Target, a GCN5-like N-acetyltransferase: MIVIQSPRLQLSQFQMRDAQEVFGCITPAIARFMPWEPPSWSEYVTRCEKRVQAPEPNKFSFVVRRLDNRECLGMASLEDADSVSPVLGLWLKESAHGQGFGREVVAALVEWGHATLGKGSFIYPVAIQNIASRRIAENLHGEIIGNRTNPKYDSVVYRIPFYESPNSQFS

Starting antibody Fv: VH: QVQLKESGPGLVAPSQSLSITCTVSGFSLTDYTINWVRQPPEKGLEWLGMILPLGSQLYNSALKSRLSITKDNSKSQVFLKMNSLQTDDTARYYCAMDEDDRGLGYWGQGTLVTVSA VL: NIMMTQSPSSLAVSAGEKVTMSCKSSQSLFLISKQKNYLAWYQQKPGQSPKLLIYWASNRDSGVPDRFTGSGSGTDFTLTINSVQTEDLAVYYCHQNLGEPTFGGGTKLEIK

The two are predicted to dock like this:
């Protein structure tokens, strides 16, 4: 089971036992900038079963939890892991917003994807109006490389590079 | 025609394990979730857990340490196991199915399990 | 878990009378994406399995007489039997499946 640790958080590979807590985190406000709608319980557990029992070979799904009290905060993902630049996904429950957790999750995934998968950069599609997620990408040195459209919203596509320590050769 | 039928041991001693079989017909277990529900005598209904089409299980959080649900798709059978029985586990045990996210539209007849020394 | 509270716990009426019973949930059962309340009503006659009567708060299941009516939304729901028949002697349960399934405690209907 894959586990990624950050200063305040643990990202662990999703298991069926996580389903109830993660379901409790979903609200319409979270789904506004996601490519899905809040599901019923039965729809949700069906999706979870596929995630666990028939996983896509290049997709990693993580439950985001606080280290100090094990509180479930949401989900993070890394998709297209066999590509040059895998695709990051993230959502956190509303009460977890505004505390720097989103940036911490993305930074941890970038570091893990580099160290474990050998990747040098990552794709982060963000709804144009999702200012908080755009700031996360930009603060991690992300640059806009394109746009995407889906039926629900338009996105900007960031490429987030892996950066080594401050003594790296970056200009 | 959708049908479900439970068969169980009837009488079980305290501290022993319960095993109940739900036999289904008229649909495939690879397409539908099966739920387990129990009802103590003169009391209400309690959801115990479910087994999903690909075999994943979810349980009532209060009982999950004692429950195991499995199935055999080729035999059209679902199995409930409950460990460490006590007298307050005396109940009629049902298997049931929700076809379209409406609620439990299809129920077996239930099987009475009495836990007594 | 979503808690379901039914009232009254029992009542007795004469055949032909109108009956209402209440079910309240600890949180809203309305799912915006589906525009449905995930609330069902079951009838359990003596010695029988529960039978689904009403799904999505107000839809009668197939074969259910039109004297049975479900109403309400959000957290407050009502089952009404407009002209009670002697065969309606049963316990009536509400049930939610928006989250992990839970049942109300039941309302026992007796016919005088």
């Amino acid at each position: 089971m894959i586990v990624i640790q950050s200063p305040r958080l643990q990202l662990s590979q999703f298991q069926m036992r996580d389903a109830q807590e993660v379901f409790g985190c979903i609200t319409p406000a979270i789904a506004r900038f996601m490519p899905w709608e809040p599901p019923s319980w039965s729809e949700y557990v069906t999706r979870c079963e596929k995630r666990v029992q028939a996983p896509e070979p290049n997709k990693f799904s993580f439950v985001v939890r606080r280290l100090d009290n094990r509180e479930c905060l949401g989900m993070a993902s890394l998709e297209d892991a066999d590509s040059v630049s895998p695709v990051l996904g993230l959502w956190l429950k509303e009460s977890a917003h505004g505390q720097g957790f989103g940036r911490e999750v993305v930074a941890a995934l970038v570091e893990w994807g580099h160290a474990t998968l050998g990747k040098g950069s990552f794709i982060y599609p963000v709804a144009i109006q999702n200012i908080a997620s755009r700031r996360i990408a930009e603060n991690l040195h992300g640059e806009i490389i394109g746009n995407r459209t889906n039926p629900k919203y338009d996105s900007v596509v960031y490429r987030i590079p892996f950066y080594e320590s401050p003594n790296s050769q970056f200009s | 025609q959708v049908q479900l039928k439970e068969s169980g041991p009837g009488l079980v001693a305290p501290s022993q394990s319960l095993s109940i079989t739900c036999t289904v017909s008229g649909f495939s277990l690879t397409d539908y979730t099966i739920n387990w529900v129990r009802q103590p005598p003169e009391k209400g209904l309690e959801w115990l857990g479910m087994i999903l089409p690909l075999g994943s299980q979810l349980y009532n959080s209060a009982l999950k340490s004692r429950l195991s649900i499995t199935k055999d798709n080729s035999k059209s059978q679902v199995f409930l196991k409950m460990n460490s029985l006590q007298t307050d586990d005396t109940a009629r045990y049902y298997c049931a199915m929700d076809e379209d996210d409406r609620g439990l539209g299809y129920w077996g007849q239930g099987t009475l399990v009495t836990v007594s020394a | 878990n979503i808690m379901m509270t039914q009232s009254p716990s029992s009542l007795a009426v004469s055949a032909g009378e109108k009956v209402t019973m209440s079910c309240k949930s600890s949180q809203s059962l309305f799912l915006i994406s589906k525009q449905k309340n995930y609330l069902a009503w079951y009838q359990q006659k003596p010695g029988q399995s529960p039978k689904l009567l009403i799904y999505w708060a107000s839809n009668r299941d197939s074969g259910v007489p039109d004297r049975f009516t479900g109403s309400g939304s959000g957290t407050d729901f009502t089952l009404t039997i407009n002209s009670v028949q002697t065969e309606d002697l049963a316990v009536y349960y509400c049930h939610q499946n928006l989250g992990e399934p839970t049942f109300g405690g039941g309302t026992k209907l007796e016919i005088k």

Antibody residues are marked HC (heavy chain) or LC (light chain) and numbered sequentially along each chain; unmarked residues are the target's. All structures and binding effects here are computed, not measured.

The site combines a loop, Glu37 to Ser40, with helical surfaces bearing nonpolar Met16, Ala19, Phe23, Trp41 and Val45 and polar Gln20, Ser42, Glu43, Glu49 and Gln53. Initially, CDR-H2 covers Met16, Trp41, Val45, Glu49 and Gln53, CDR-L1 follows the loop, CDR-H3 reaches Ser40 and Ser42, and CDR-L3 meets Trp41 and Gln20.

## Variant 1

How does the starting design respond to HC Pro53Lys/Leu54Gly/Asp101Gly with LC Phe30Leu?

Result: It becomes a far poorer predicted binder, with no reliable placement on the target. HC Leu54 had rested against Glu49 and Gln53, and HC Asp101 had hydrogen-bonded to Ser40 and Ser42. Glycine removes both side chains, and losing proline may loosen CDR-H2, but no single mutation can be blamed.

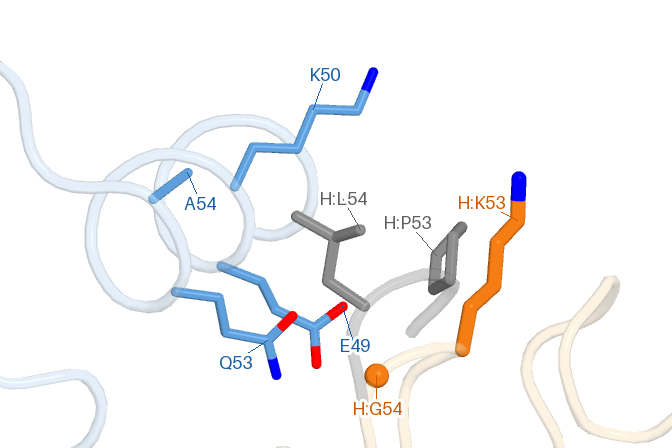
HC Leu54Gly/Pro53Lys near Glu49, Lys50 and Gln53, with old side chains gray, new ones orange and target residues blue. Here and below, any dashes link polar atoms that lie close in one sampled model; the discussion ignores those that don't recur across predictions.

## Variant 2

What does HC Leu54Ile do alone?

Result: It badly underperforms the start in silico, and its binding mode is uncertain. The leucine contacts Glu49 through both its side chain and a backbone hydrogen bond. Isoleucine branches closer to the backbone and may distort that arrangement.

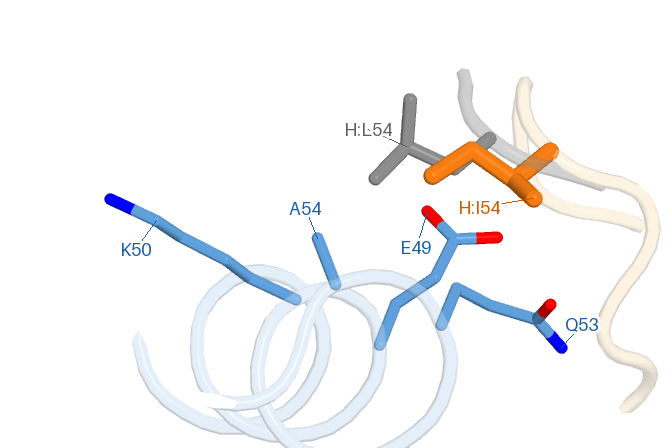
HC Leu54Ile beside Glu49, Lys50, Gln53 and Ala54.

## Variant 3

What follows from HC Gln57Leu/Leu58Ile with LC Leu31Ile/Leu98Gly?

Result: This is a poorer predicted binder than the start. HC Ile58 keeps the leucine's partners and adds Gln20, but LC Ile31 loses Pro39, and LC Gly98 loses the backbone hydrogen bond with Trp41, perhaps through added flexibility. These losses may outweigh new contacts elsewhere, such as LC Pro101 with Trp41.

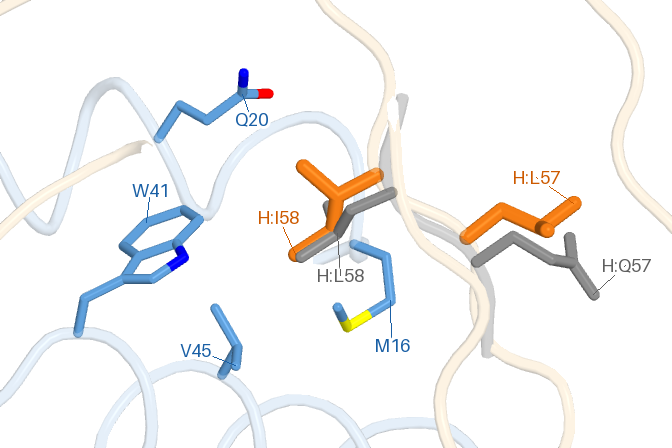
HC Leu58Ile/Gln57Leu with Met16, Gln20, Trp41 and Val45.

## Variant 4

How does HC Glu99Val, in CDR-H3, fare?

Result: It outperforms the start in silico and becomes the best design so far. Neither side chain has a lasting target contact, so the effect is probably indirect. HC Met50 now meets Trp41 and HC Leu58 reaches Gln20, while hydrogen bonds from HC Ser56 to Gln53 and LC Ser33 to the Pro38 backbone disappear.

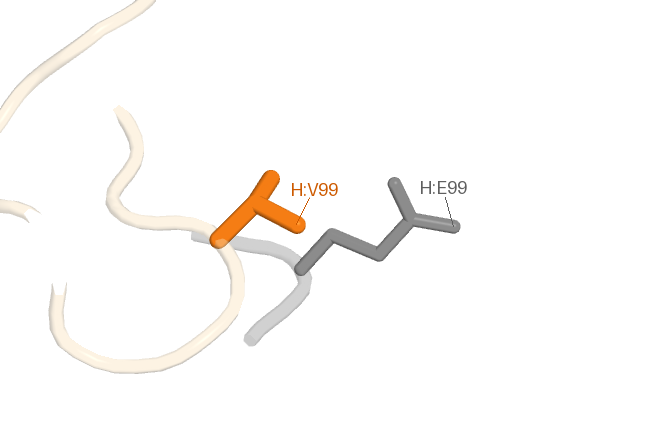
HC Glu99Val, with no target residue near enough to draw.

## Variant 5

With HC Val99 carried forward, what do HC Asp101Leu and LC Ser33Ala/Tyr38Thr/Glu100Asn do?

Result: They give a much poorer predicted binder that cannot be placed with confidence. The old residues engaged Ser40, Ser42, Glu37 and Gln20. Leucine cannot reproduce the aspartate's hydrogen bonds, and the smaller LC side chains may leave the target loop less supported.

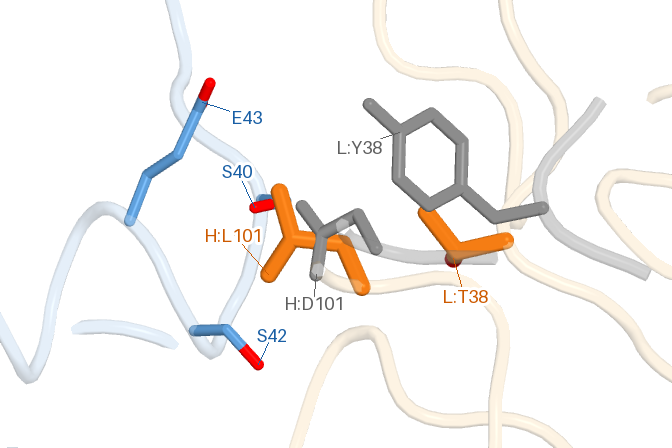
HC Asp101Leu and LC Tyr38Thr near Ser40, Ser42 and Glu43.

## Variant 6

What is the effect of LC Lys34Ile?

Result: In silico, it underperforms the best design so far by a wide margin, and no dependable complex emerges. The lysine formed a salt bridge with Glu43. A shorter, nonpolar side chain probably suits this acidic neighbor poorly.

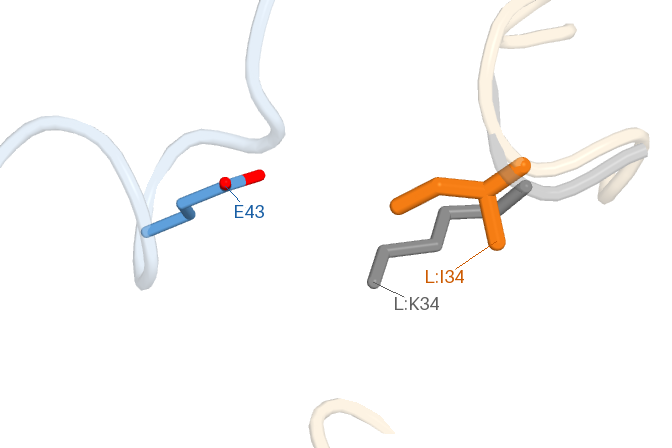
LC Lys34Ile opposite Glu43.

## Variant 7

How does HC Leu58Asp compare with the best design so far?

Result: It is a poorer predicted binder. The leucine lay against Met16, Gln20, Trp41 and Val45, a largely hydrophobic patch where burying a charge should be costly. The antibody now docks differently, with HC Asp58 forming salt bridges to Arg47 and Arg51, which apparently do not compensate.

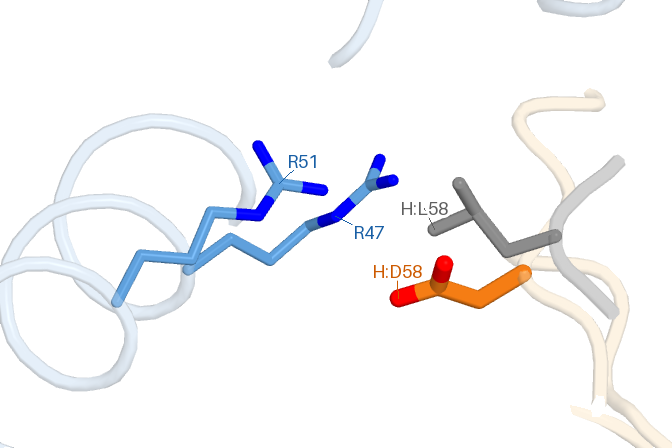
HC Leu58Asp with Arg47 and Arg51, the earlier antibody overlaid on the variant's pose.

## Variant 8

What happens with HC Leu52Trp?

Result: The variant underperforms severely in silico. The leucine sat against Val45 and Glu49, whereas the tryptophan meets Arg47 in a different binding mode. Its large ring system probably does not fit the original space.

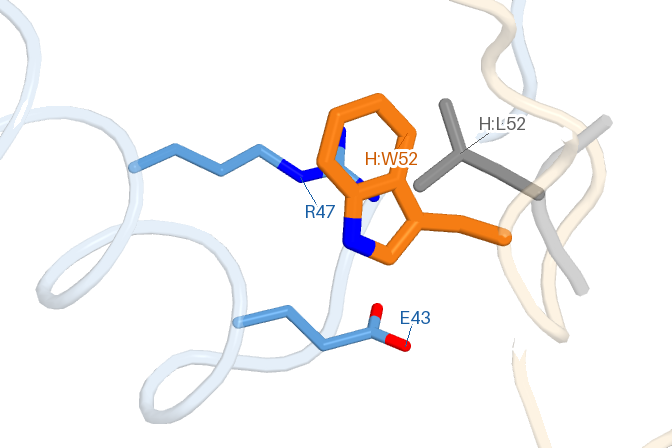
HC Leu52Trp with Glu43 and Arg47, the earlier antibody overlaid on the variant's pose.

## Variant 9

What comes of HC Pro53Ala with LC Leu31Ile/Leu98Val/Gly99Ala?

Result: A far poorer predicted binder emerges, its position unresolved. LC Leu31 had covered Pro39 and Ser40, and LC Leu98 had shared a backbone hydrogen bond with Trp41. Branching near the backbone, or a methyl group replacing the hydrogen of LC Gly99, could disturb this fit, though the effects cannot be separated.

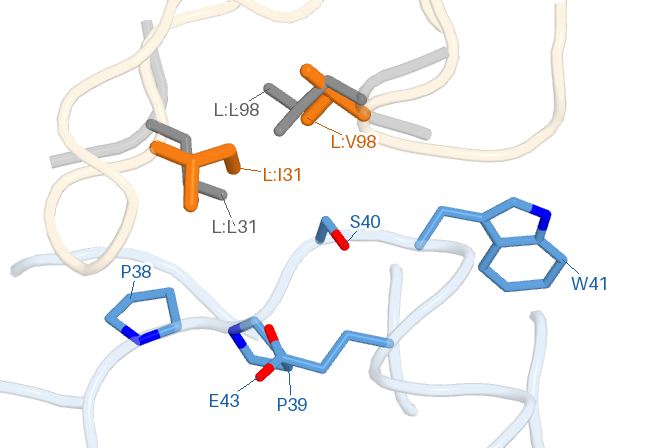
LC Leu31Ile/Leu98Val near Pro39, Ser40 and Trp41.

## Variant 10

How do HC Pro53His/Gly55His and LC Leu31Thr/Ile32Phe perform together?

Result: They greatly underperform in silico and yield no trustworthy pose. HC Gly55 had made a backbone hydrogen bond to Glu49, in a turn that histidines may strain. LC Thr31 also offers Pro39 less nonpolar surface, so either chain could be responsible.

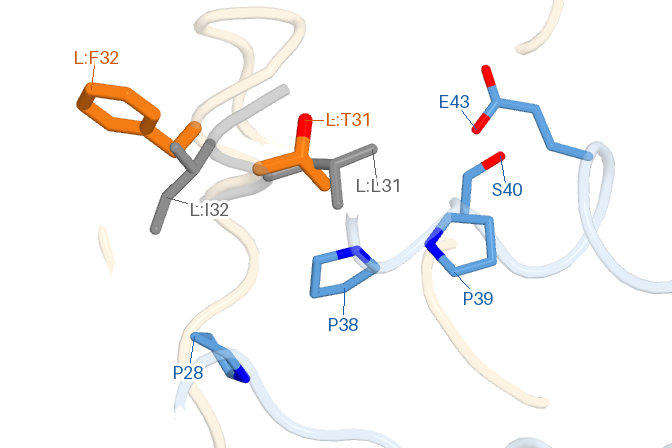
LC Leu31Thr/Ile32Phe overlaid on the earlier pose, near Pro28, Pro39 and Ser40.

## Variant 11

What does LC Glu100Pro, in CDR-L3, change?

Result: It makes a better predicted binder and is kept alongside HC Val99. The glutamate hydrogen-bonded to Gln20, whereas proline nestles against Gln20, Phe23 and Trp41. Its nonpolar ring plausibly suits these aromatics and may stiffen the loop. Gln20 gains a hydrogen bond with LC Asn1, while losing its contact with HC Leu58 and a hydrogen bond to the HC Tyr59 backbone.

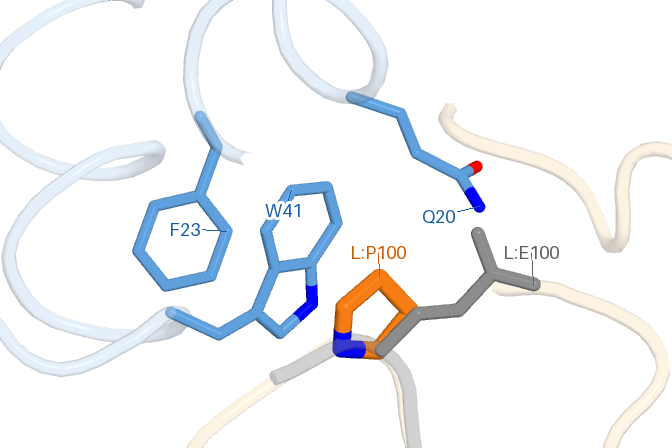
LC Glu100Pro beside Gln20, Phe23 and Trp41.

## Variant 12

On that background, what do HC Leu52Phe and LC Leu98Arg/Gly99Tyr/Pro100Glu produce?

Result: The variant is a much poorer predicted binder, without a credible docking arrangement. It undoes the favorable proline, puts tyrosine where LC Gly99 only skimmed Phe23 and Trp41, and adds bulk beside Val45. Crowding may compound the reversal.

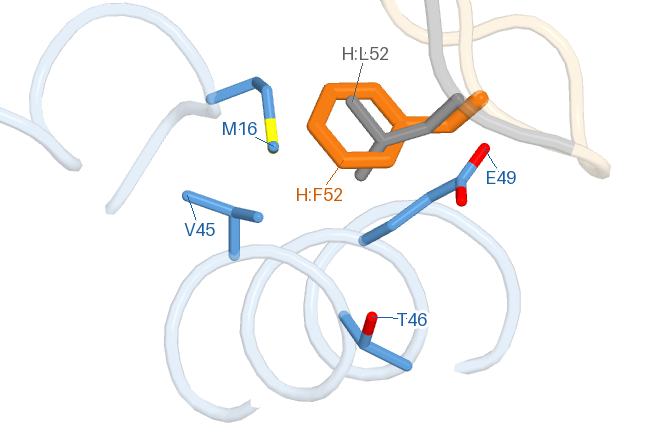
HC Leu52Phe near Met16, Val45, Thr46 and Glu49.

## Variant 13

How does the design respond to HC Leu54Phe/Ser56Asn with LC Leu31Gln/Tyr38Gly?

Result: It underperforms the best design so far in silico. Both HC replacements preserve their contacts. LC Gln31 trades Pro39 for a hydrogen bond to Glu43, and LC Gly38 gives up the tyrosine's contact with Ser40. HC Asp101 also ends up near the like-charged Glu43, and LC Asn1 releases Gln20. The cost therefore seems to lie outside CDR-H2.

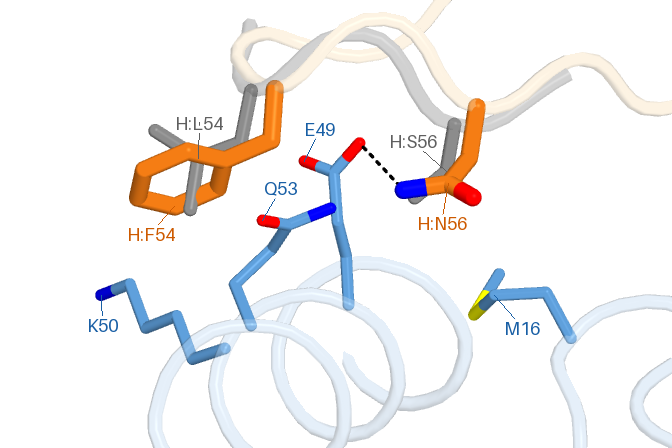
HC Ser56Asn/Leu54Phe with Met16, Glu49, Lys50 and Gln53.

## Variant 14

What about HC Leu52Asp/Leu58Val with LC Leu31Asp/Tyr38Trp?

Result: This combination underperforms heavily in silico, leaving the interface undefined. Aspartates replace leucines that touched Val45, Glu49 and Pro39, probably sacrificing hydrophobic contact and inviting repulsion from an acidic surface. The size changes in the other mutations may also contribute.

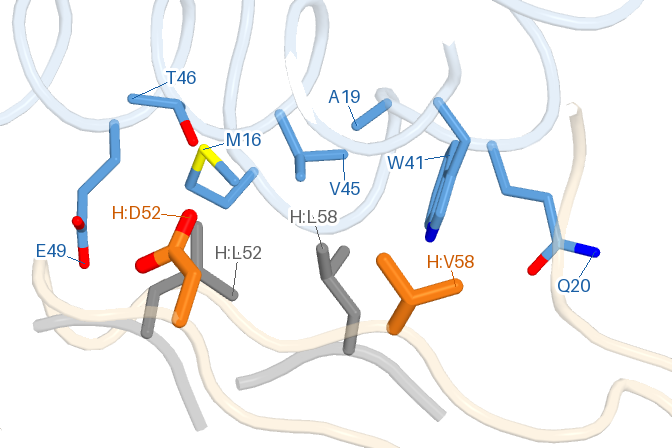
HC Leu58Val/Leu52Asp overlaid on the earlier pose, near Met16, Trp41, Val45 and Glu49.

## Variant 15

What is the effect of HC Leu54Phe/Gln57Pro/Leu58Phe/Leu104Phe?

Result: The variant is a better predicted binder, and all its mutations are carried forward. HC Phe58 retains Met16, Trp41 and Val45 and adds Ala19, suggesting fuller coverage of the hydrophobic patch. HC Phe54 keeps the leucine's contacts, while HC positions 57 and 104 have no persistent target contact before or after. No mutation can take sole credit. The gain comes despite losing the LC Lys34 salt bridge to Glu43, the LC Asn1 bond to Gln20 and the LC Pro100 contact with Phe23.

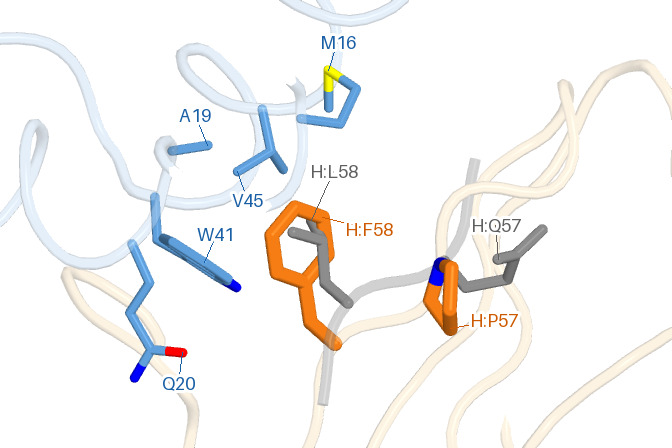
HC Leu58Phe/Gln57Pro with Met16, Ala19, Trp41 and Val45.

## Variant 16

What does HC Leu52Phe alone do to this design?

Result: It gives a poorer predicted binder and is not kept. The ring retains Val45 and Glu49 and adds Ser42, but HC Phe58 loses Met16. Extra bulk here may push that neighbor out of position.

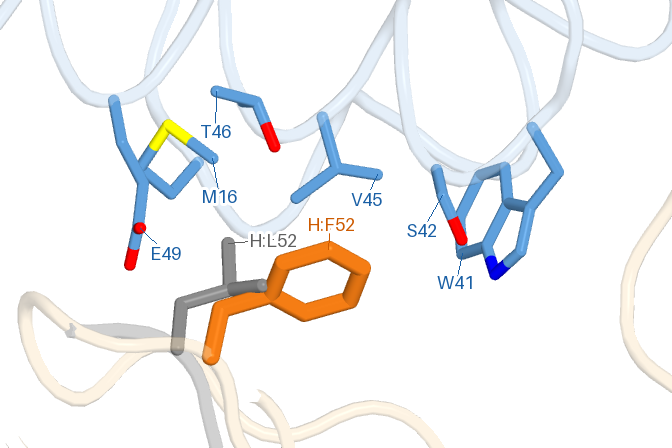
HC Leu52Phe among Met16, Ser42, Val45 and Glu49.

## The design and the target's preferences

The overall best is variant 15, a far better predicted binder than the start. It carries HC Leu54Phe/Gln57Pro/Leu58Phe/Glu99Val/Leu104Phe and LC Glu100Pro, and its interface is modelled with confidence.

Its sequence: VH: QVQLKESGPGLVAPSQSLSITCTVSGFSLTDYTINWVRQPPEKGLEWLGMILPFGSPFYNSALKSRLSITKDNSKSQVFLKMNSLQTDDTARYYCAMDVDDRGFGYWGQGTLVTVSA VL: NIMMTQSPSSLAVSAGEKVTMSCKSSQSLFLISKQKNYLAWYQQKPGQSPKLLIYWASNRDSGVPDRFTGSGSGTDFTLTINSVQTEDLAVYYCHQNLGPPTFGGGTKLEIK

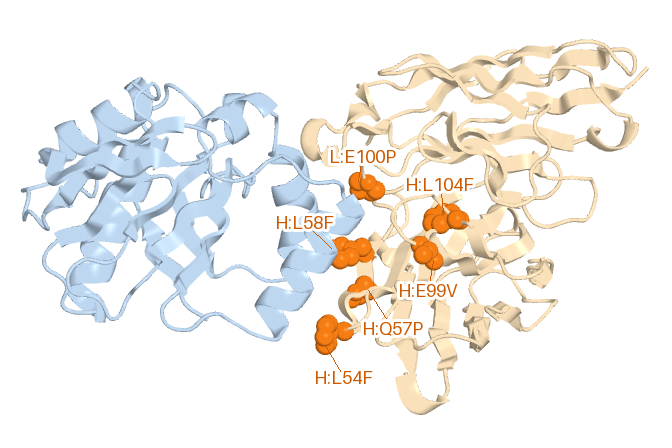
The whole final complex, with the target pale blue, the antibody pale orange and side chains that differ from the start as orange spheres.

The predictions favor nonpolar coverage of Met16, Ala19, Trp41 and Val45, supplied by HC Met50, a medium-sized HC Leu52, an aromatic HC Phe58 and LC Pro100. Around Glu49, they favor preserving the backbone hydrogen bonds of HC positions 54 to 56, with leucine or phenylalanine followed by glycine and serine. HC Val99 appears to help indirectly.

Along the target loop, the favored designs keep LC Leu31 and LC Tyr38 for packing, HC Asp101 for hydrogen bonding to Ser40, and LC Leu98 paired with the Trp41 backbone. These were only changed in groups, so their individual importance is less certain. Lysine is preferred to isoleucine at LC position 34, even though its salt bridge does not always form.

The predictions argue against aromatic bulk at HC position 52, isoleucine at HC position 54, negative charge facing the hydrophobic patch and, more tentatively, glycine in place of residues that contact the target.